# Mutating an antibody Fv against a Psychrobacter DUF1871 protein

The starting design is an antibody Fv set against a largely helical face of a DUF1871 domain-containing protein from Psychrobacter.

Target: MTNEIDINLYISIAEALHYKWDPIGISDIPRSIGEYDSYVPELYELICQNADGEVIFDYLWEIEVKHMGCDGNRAATLAFVDYLKEITKV

Starting design: VH: EVQLVESGGGLVQPGGSLRLSCAASGFTVSNYKMHWVRQAPGKGLEWVAVVNILFGETNYADSVKGRFTISADTSKNTAYLQMNSLRAEDTAVYYCSRDNVQLRRALDYWGQGTLVTVSS VL: DIQMTQSPSSLSASVGDRVTITCRASQDIGKRLAWYQQKPGKAPKLLIYSYSKLQSGVPSRFSGSRSGTDFTLTISSLQPEDFATYYCQQSFLIPPVYTFGQGTKVEIK

The two are predicted to dock like this:
Amino acid sequence: MTNEIDINLYISIAEALHYKWDPIGISDIPRSIGEYDSYVPELYELICQNADGEVIFDYLWEIEVKHMGCDGNRAATLAFVDYLKEITKV
Amino acid sequence: EVQLVESGGGLVQPGGSLRLSCAASGFTVSNYKMHWVRQAPGKGLEWVAVVNILFGETNYADSVKGRFTISADTSKNTAYLQMNSLRAEDTAVYYCSRDNVQLRRALDYWGQGTLVTVSS
Amino acid sequence: DIQMTQSPSSLSASVGDRVTITCRASQDIGKRLAWYQQKPGKAPKLLIYSYSKLQSGVPSRFSGSRSGTDFTLTISSLQPEDFATYYCQQSFLIPPVYTFGQGTKVEIK
Repeated sequence: MTNEIDINLYISIAEALHYKWDPIGISDIPRSIGEYDSYVPELYELICQNADGEVIFDYLWEIEVKHMGCDGNRAATLAFVDYLKEITKV
Repeated sequence: EVQLVESGGGLVQPGGSLRLSCAASGFTVSNYKMHWVRQAPGKGLEWVAVVNILFGETNYADSVKGRFTISADTSKNTAYLQMNSLRAEDTAVYYCSRDNVQLRRALDYWGQGTLVTVSS
Repeated sequence: DIQMTQSPSSLSASVGDRVTITCRASQDIGKRLAWYQQKPGKAPKLLIYSYSKLQSGVPSRFSGSRSGTDFTLTISSLQPEDFATYYCQQSFLIPPVYTFGQGTKVEIK
């Protein structure tokens, strides 16, 4: 029915969100694994479409500031976009 | 060229069922989220449902939850809306559309719609 | 749920007029606002995404702006082909639930 998900890409994105980005600081809490998983499908889609960094940043910034209610760390989130694009480079 | 063509609309009695189809060309449906949006005669647009085909994720407007099911068949590059327990207020033109994550999930292409009339 | 309230519901204008349509979101939706144009008997057509970015092929007389949760569509000099109904729509919620404004009908005076 559906095309197959690239499992390695999915895991790379999920781990990057949890361990590298982690804007609310929960990566040390074992039961918190999966807290960011709802954001993986759209990031997966953006990466597969080779979206530019502005589009990816806008999505992550909205999650951080609008959905999670954080003050936001623009420099850290910009750096994370670069990291994410580098580790998912095809 | 991107095209979406809806079909399957018609006249049905309350409590009946219909299945709408949305045949896509010019893109692969599993690379996008597919939506249904309806418009009752003389009224505004109402979002109905979305499917993320690749991840198998769906969501629905409260007005149709439990009665409608959105799905897709990647081998036919076609999205579907199964409508059960139809009511008079479901009477509308049904559009399919795709969202585009690069356009912040705006609905960039629409079909021309198929009319569903629910009447006794 | 996020409610999108458009104003006015309808307006009459002449060719060459500047037209302004507003859309208010019931909560902060960031940049996740799109504008659509619909002519009678036709499907909607995307005009503006991310509140201010023009879709390919859309004339530059269309523009969009934002102040907080208030969004504005402006047609700088109304043309005969611009008589239509306009809808705003939010794409902010995760998981997705899309909401349209009720529409603004622009009629010839």

Binder residues are marked HC (heavy chain) or LC (light chain), and unmarked residues are the target's. Numbering is sequential along each chain. All structures and binding changes here are computed, with none measured at the bench.

The site is acidic, and the Fv meets it with salt bridges: HC K33 to E45, HC R105 to E42, LC R32 to E42 and E62, and both HC R104 and LC K31 to D58. In CDR-H2, HC L54 and HC F55 cover a patch around I5 and Y44. CDR-L3 rests near Y59, K66 and H67. Each trial is made on the best design so far and compared with it.

## Trial 1: HC N31Y, HC V101R

Predicted affinity falls sharply. HC N31 in CDR-H1 had a backbone hydrogen bond to Q49, and HC V101 in CDR-H3 fitted against E42, E45 and L46. Arginine may be too long for that space despite the nearby acids, but the mutant cannot be placed reliably. Both mutations are dropped.

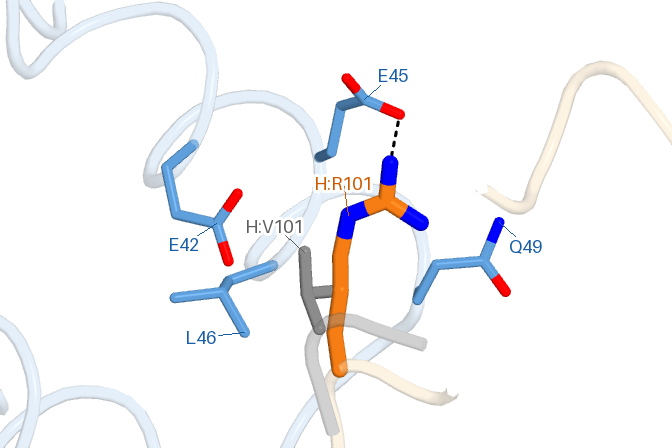
HC V101R with E42, E45, L46 and Q49, showing the old side chain in gray, the new in orange and target residues in blue. Dashes in these pictures mark polar contacts in a single prediction; the text counts only contacts that most of the models share.

## Trial 2: HC N31R, LC K53G, LC I94V

Predicted affinity is about unchanged. HC R31 keeps the backbone bond to Q49 and reaches M1. LC G53 gives up a faint contact with E54, and the smaller LC V94 holds H67 but loses Y39 and Y59. Gains and losses may cancel, and the starting design stays.

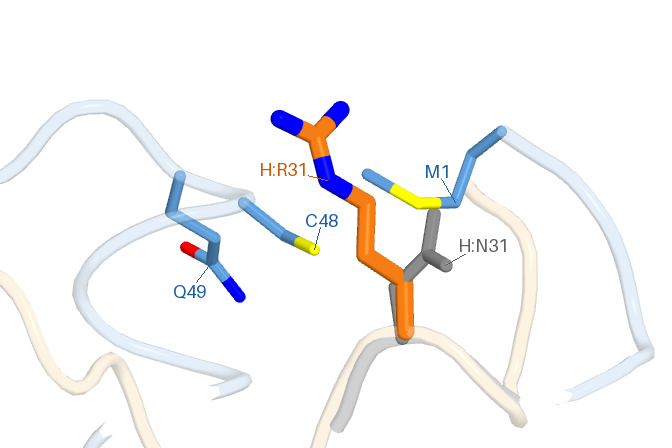
HC N31R with M1, C48 and Q49.

## Trial 3: HC I53L, LC I94L

This pair is computed to be favorable. HC position 53 makes no lasting target contact with either side chain, while LC L94 only grazes E42, Y59 and H67, where isoleucine had packed against Y39, Y59 and H67. Elsewhere, HC Y32 settles on Q49, and HC K33 gains a salt bridge to E42 as LC R32 loses its own. The contacts offer no clear explanation. Both mutations are carried forward.

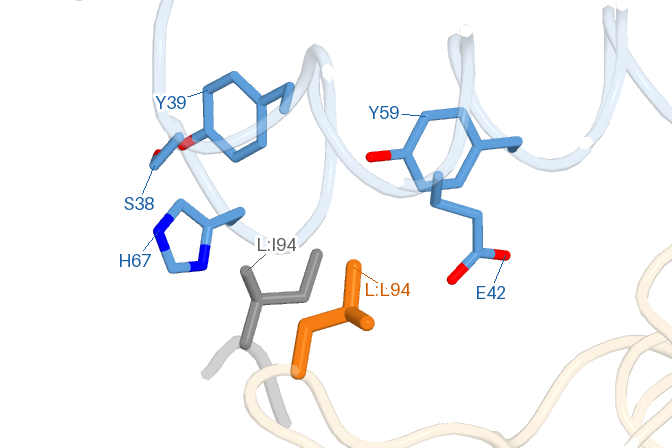
LC I94L with Y39, E42, Y59 and H67.

## Trial 4: HC Q102A, HC R104Y, LC F92Y

The mutant is predicted to bind more tightly. In CDR-H3, HC A102 sheds the hydrogen bonds to Q49 but still touches A51. HC Y104 replaces a salt bridge to D58 with a hydrogen bond and lies against V55 and D58, plausibly suiting a spot that is part nonpolar and part acidic. LC Y92 makes less contact than the phenylalanine did, and LC K53 now pairs with E54. All three mutations are kept, though their shares cannot be separated.

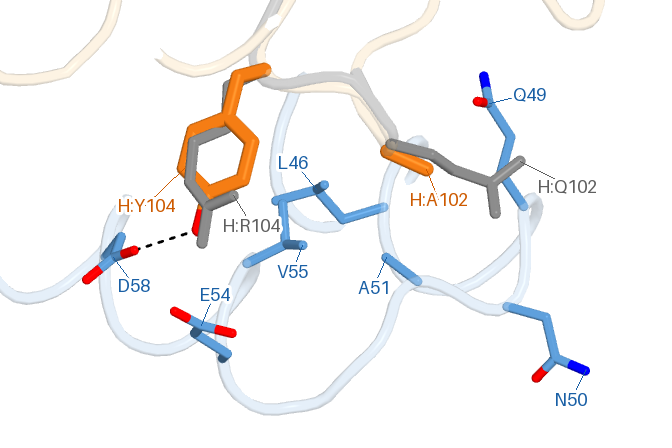
HC Q102A and HC R104Y with Q49, A51, V55 and D58.

## Trial 5: HC Y104W, HC R105K, LC R32N

Together these are computed to be strongly unfavorable, and no dependable pose emerges. Tryptophan lacks the hydroxyl that HC Y104 offered D58, lysine shortens the reach of HC R105 toward E42, and asparagine removes the charge LC R32 paired with E62. Any could be responsible, and none is kept.

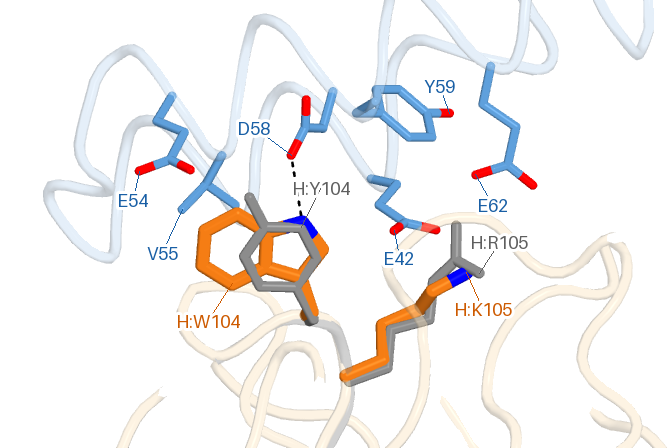
HC Y104W and HC R105K with E42, V55, D58 and E62.

## Trial 6: HC L54R

Predicted affinity falls steeply with this single mutation. Leucine had packed against E4, I5 and Y44, whereas arginine only brushes S12 in a shifted pose. The HC S30 bond to N3 and the HC K33 bridge to E45 also disappear. A long, charged side chain seems ill suited to this largely nonpolar patch, so leucine stays.

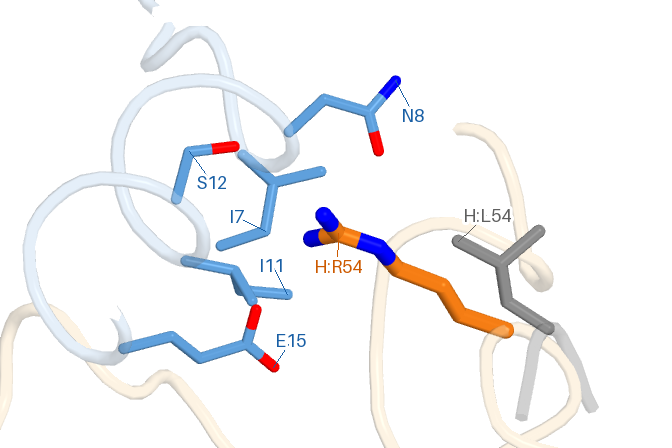
HC L54R with N8, I11, S12 and E15, with the old binder laid onto the new pose.

## Trial 7: HC T28S, HC Y32H, HC L54M

The computed effect is roughly neutral. In CDR-H1, HC S28 forms a hydrogen bond to N3, and HC H32 exchanges packing on Q49 for a hydrogen bond. HC M54 loses E4 but still covers I5 and Y44, suggesting that another hydrophobic side chain can serve here. The set is not adopted.

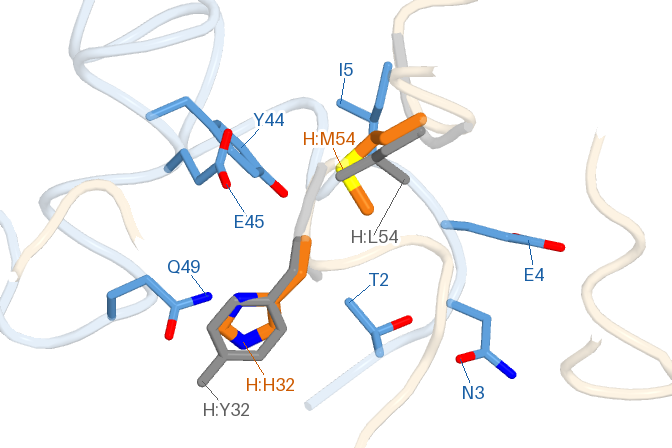
HC L54M and HC Y32H with E4, I5, Y44 and Q49.

## Trial 8: HC L54N, HC A102Q, HC Y104R

This design is predicted to bind much more weakly. The CDR-H3 reversions restore hydrogen bonds to Q49 and give salt bridges to E54 and D58, but HC N54 touches only I5. The HC S30 bond to N3 and the LC K53 bridge to E54 are lost. The added polar contacts apparently do not compensate, and the set is dropped.

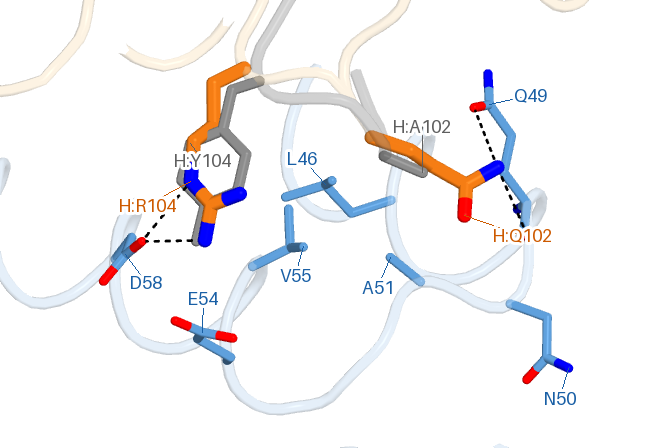
HC A102Q and HC Y104R with Q49, A51, E54 and D58.

## Trial 9: HC Y104N, LC R32N, LC K53R

Predicted affinity falls a long way, leaving the pose uncertain. LC R53 retains the charge that faced E54, but the asparagines remove the ring over V55 and the charge facing E62. Trial 5 also altered both of those positions, so their effects remain entangled. Nothing is carried forward.

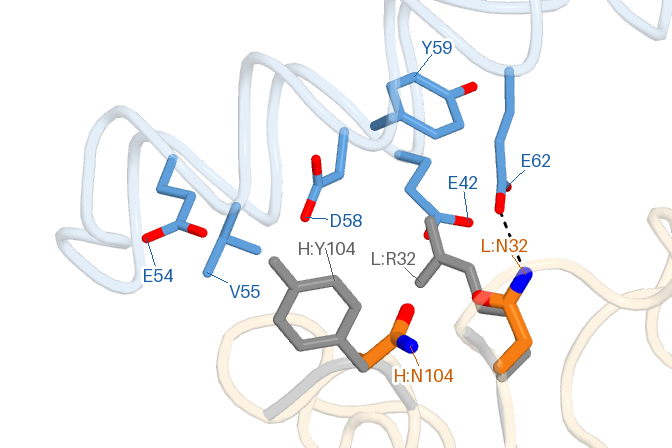
LC R32N and HC Y104N with V55, D58 and E62.

## Trial 10: LC K53T, LC Y92T

These mutations are computed to be unfavorable. Neither threonine stays in contact with the target, so the E54 salt bridge and a light touch on K66 both go. New packing by LC L93 and LC L94 seems not to make up for this, and the pair is dropped.

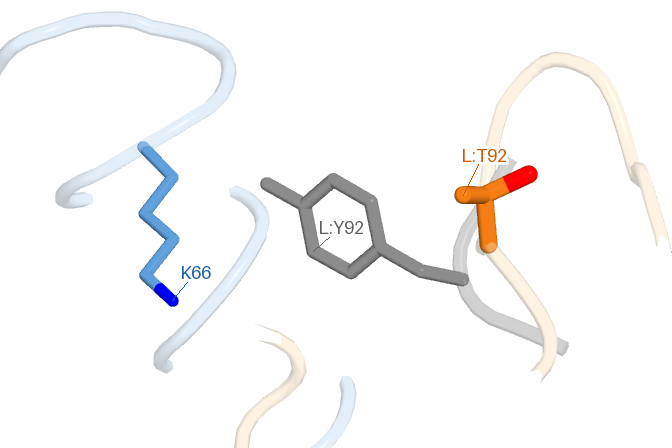
LC Y92T with K66.

## Trial 11: HC L53A, HC L54R

Much weaker binding is predicted, with no trustworthy pose. HC L53 had no steady contact, while HC L54 covered E4, I5 and Y44. Arginine was already costly alone, and shrinking its neighbor does not rescue it. Both leucines stay.

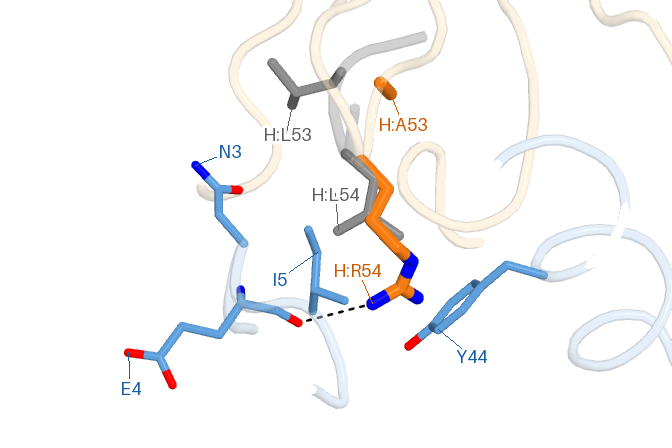
HC L54R and HC L53A with E4, I5 and Y44.

## Trial 12: LC L93G

Predicted affinity rises. Neither leucine nor glycine holds on to the target here, but the adjacent LC L94 now packs against Y59 and I63. Glycine may give CDR-L3 the backbone freedom to seat its neighbor more closely. This becomes the best design so far.

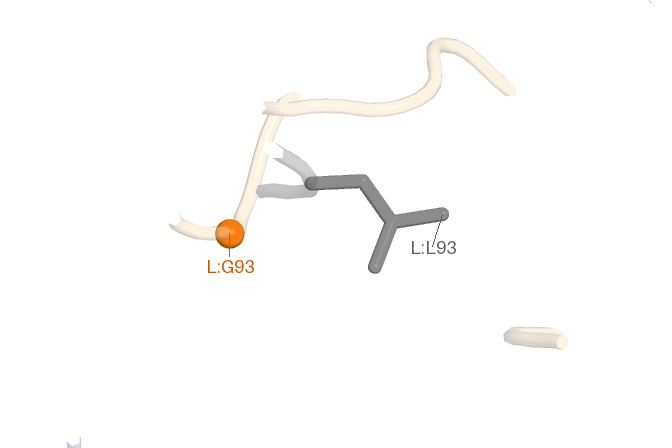
LC L93G, with no target residue near enough to draw.

## Trial 13: HC Y104F, LC D28E, LC Y92V

The combination is computed to be highly unfavorable. HC F104 still packs on V55 and D58 but has no hydroxyl to bond with D58. LC E28 trades the K66 salt bridge for a backbone hydrogen bond, and LC V92 only skims E62 and K66. LC K31 also lets go of D58, although LC R32 picks it up. Disrupted polar pairing is a plausible cause, and the set is dropped.

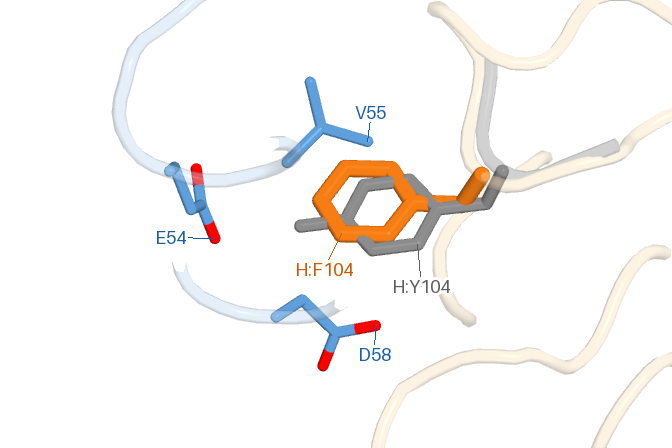
HC Y104F with E54, V55 and D58.

## Trial 14: HC Y104V, LC L94T

Predicted affinity falls markedly. HC V104 keeps V55 but loses D58, while LC T94 keeps H67 and gains Y39 but leaves Y59 and I63. The HC K33 bridge to E45 breaks too. These shorter side chains probably cover too little surface, and neither is retained.

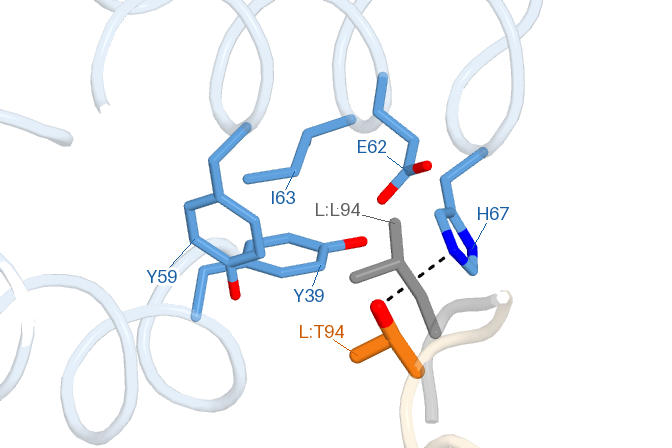
LC L94T with Y39, Y59, I63 and H67.

## Trial 15: HC N52Y, HC A102W, LC R32Y

The mutant is predicted to bind far more weakly. HC Y52 preserves a hydrogen bond to E45 and adds contacts with P41, and HC W102 lies on Q49 instead of A51. LC Y32 loses the E62 salt bridge, which passes to HC R105. CDR-H1 hydrogen bonds to N3 and Q49 vanish, hinting that the bulky rings disturb the fit. All three are dropped.

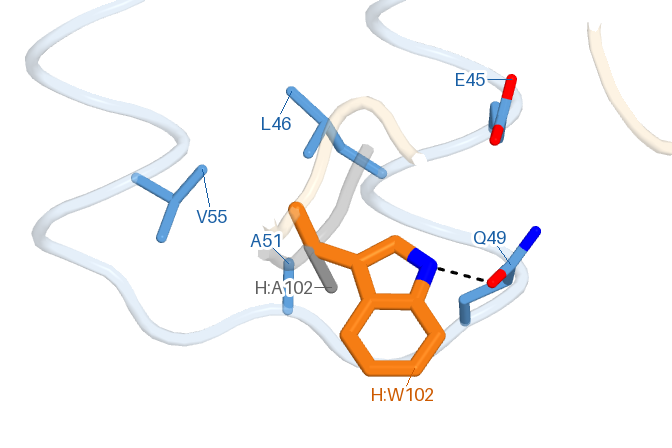
HC A102W with E45, Q49, A51 and V55.

## Trial 16: HC L54N, LC L94I

Predicted affinity holds about steady. HC N54 again touches only I5, and the HC S30 bond to N3 is lost. LC I94 extends its packing to Y39 and E62 and adds a backbone hydrogen bond to H67, perhaps offsetting that loss. The best design so far is unchanged.

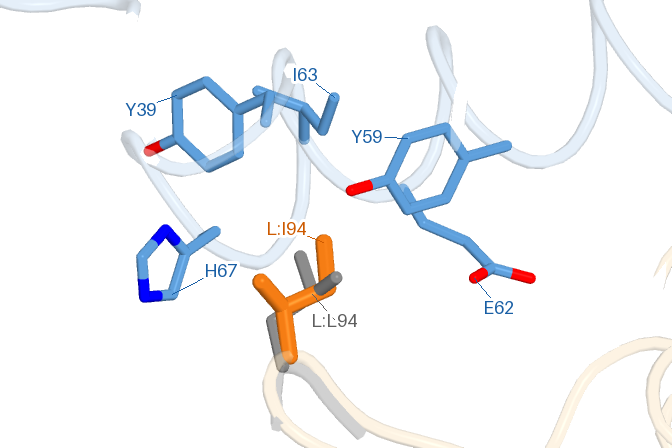
LC L94I with Y39, Y59, E62, I63 and H67.

## The resulting design

The overall best comes from trial 12 and carries HC I53L, HC Q102A, HC R104Y, LC F92Y, LC L93G and LC I94L. It is predicted to bind much more tightly than the start, with a confidently modelled interface.

Final design: VH: EVQLVESGGGLVQPGGSLRLSCAASGFTVSNYKMHWVRQAPGKGLEWVAVVNLLFGETNYADSVKGRFTISADTSKNTAYLQMNSLRAEDTAVYYCSRDNVALYRALDYWGQGTLVTVSS VL: DIQMTQSPSSLSASVGDRVTITCRASQDIGKRLAWYQQKPGKAPKLLIYSYSKLQSGVPSRFSGSRSGTDFTLTISSLQPEDFATYYCQQSYGLPPVYTFGQGTKVEIK

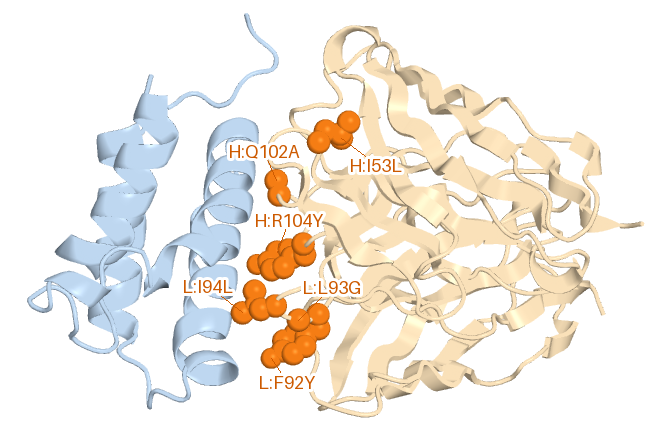
The final complex, with the target pale blue, the binder pale orange and side chains that differ from the start as orange spheres.

## What this target wants

The predictions favor positive charges facing the acidic helices: HC K33 at E42 and E45, HC R105 at E42, LC K31 at E54 and D58, and LC R32 at E62. LC D28 supplies the opposite charge for K66.

They also favor hydrophobic coverage, with HC L54 and HC F55 over I5 and Y44, compact HC V101 beside L46, and leucine or perhaps isoleucine at LC 94 against Y59, I63 and H67. Glycine at LC 93 is the only gain traced to a single mutation. Tyrosine at HC 104, alongside a small HC A102, appears to suit V55 and D58 by combining a ring with a hydrogen-bond donor.

The clearest thing to avoid is arginine at HC 54, although methionine and asparagine are each tolerated there in some combination. Every replacement of HC Y104 or LC R32 accompanies a large predicted loss, as does added bulk at HC 101 or HC 102, but always alongside other mutations, so those warnings are less certain.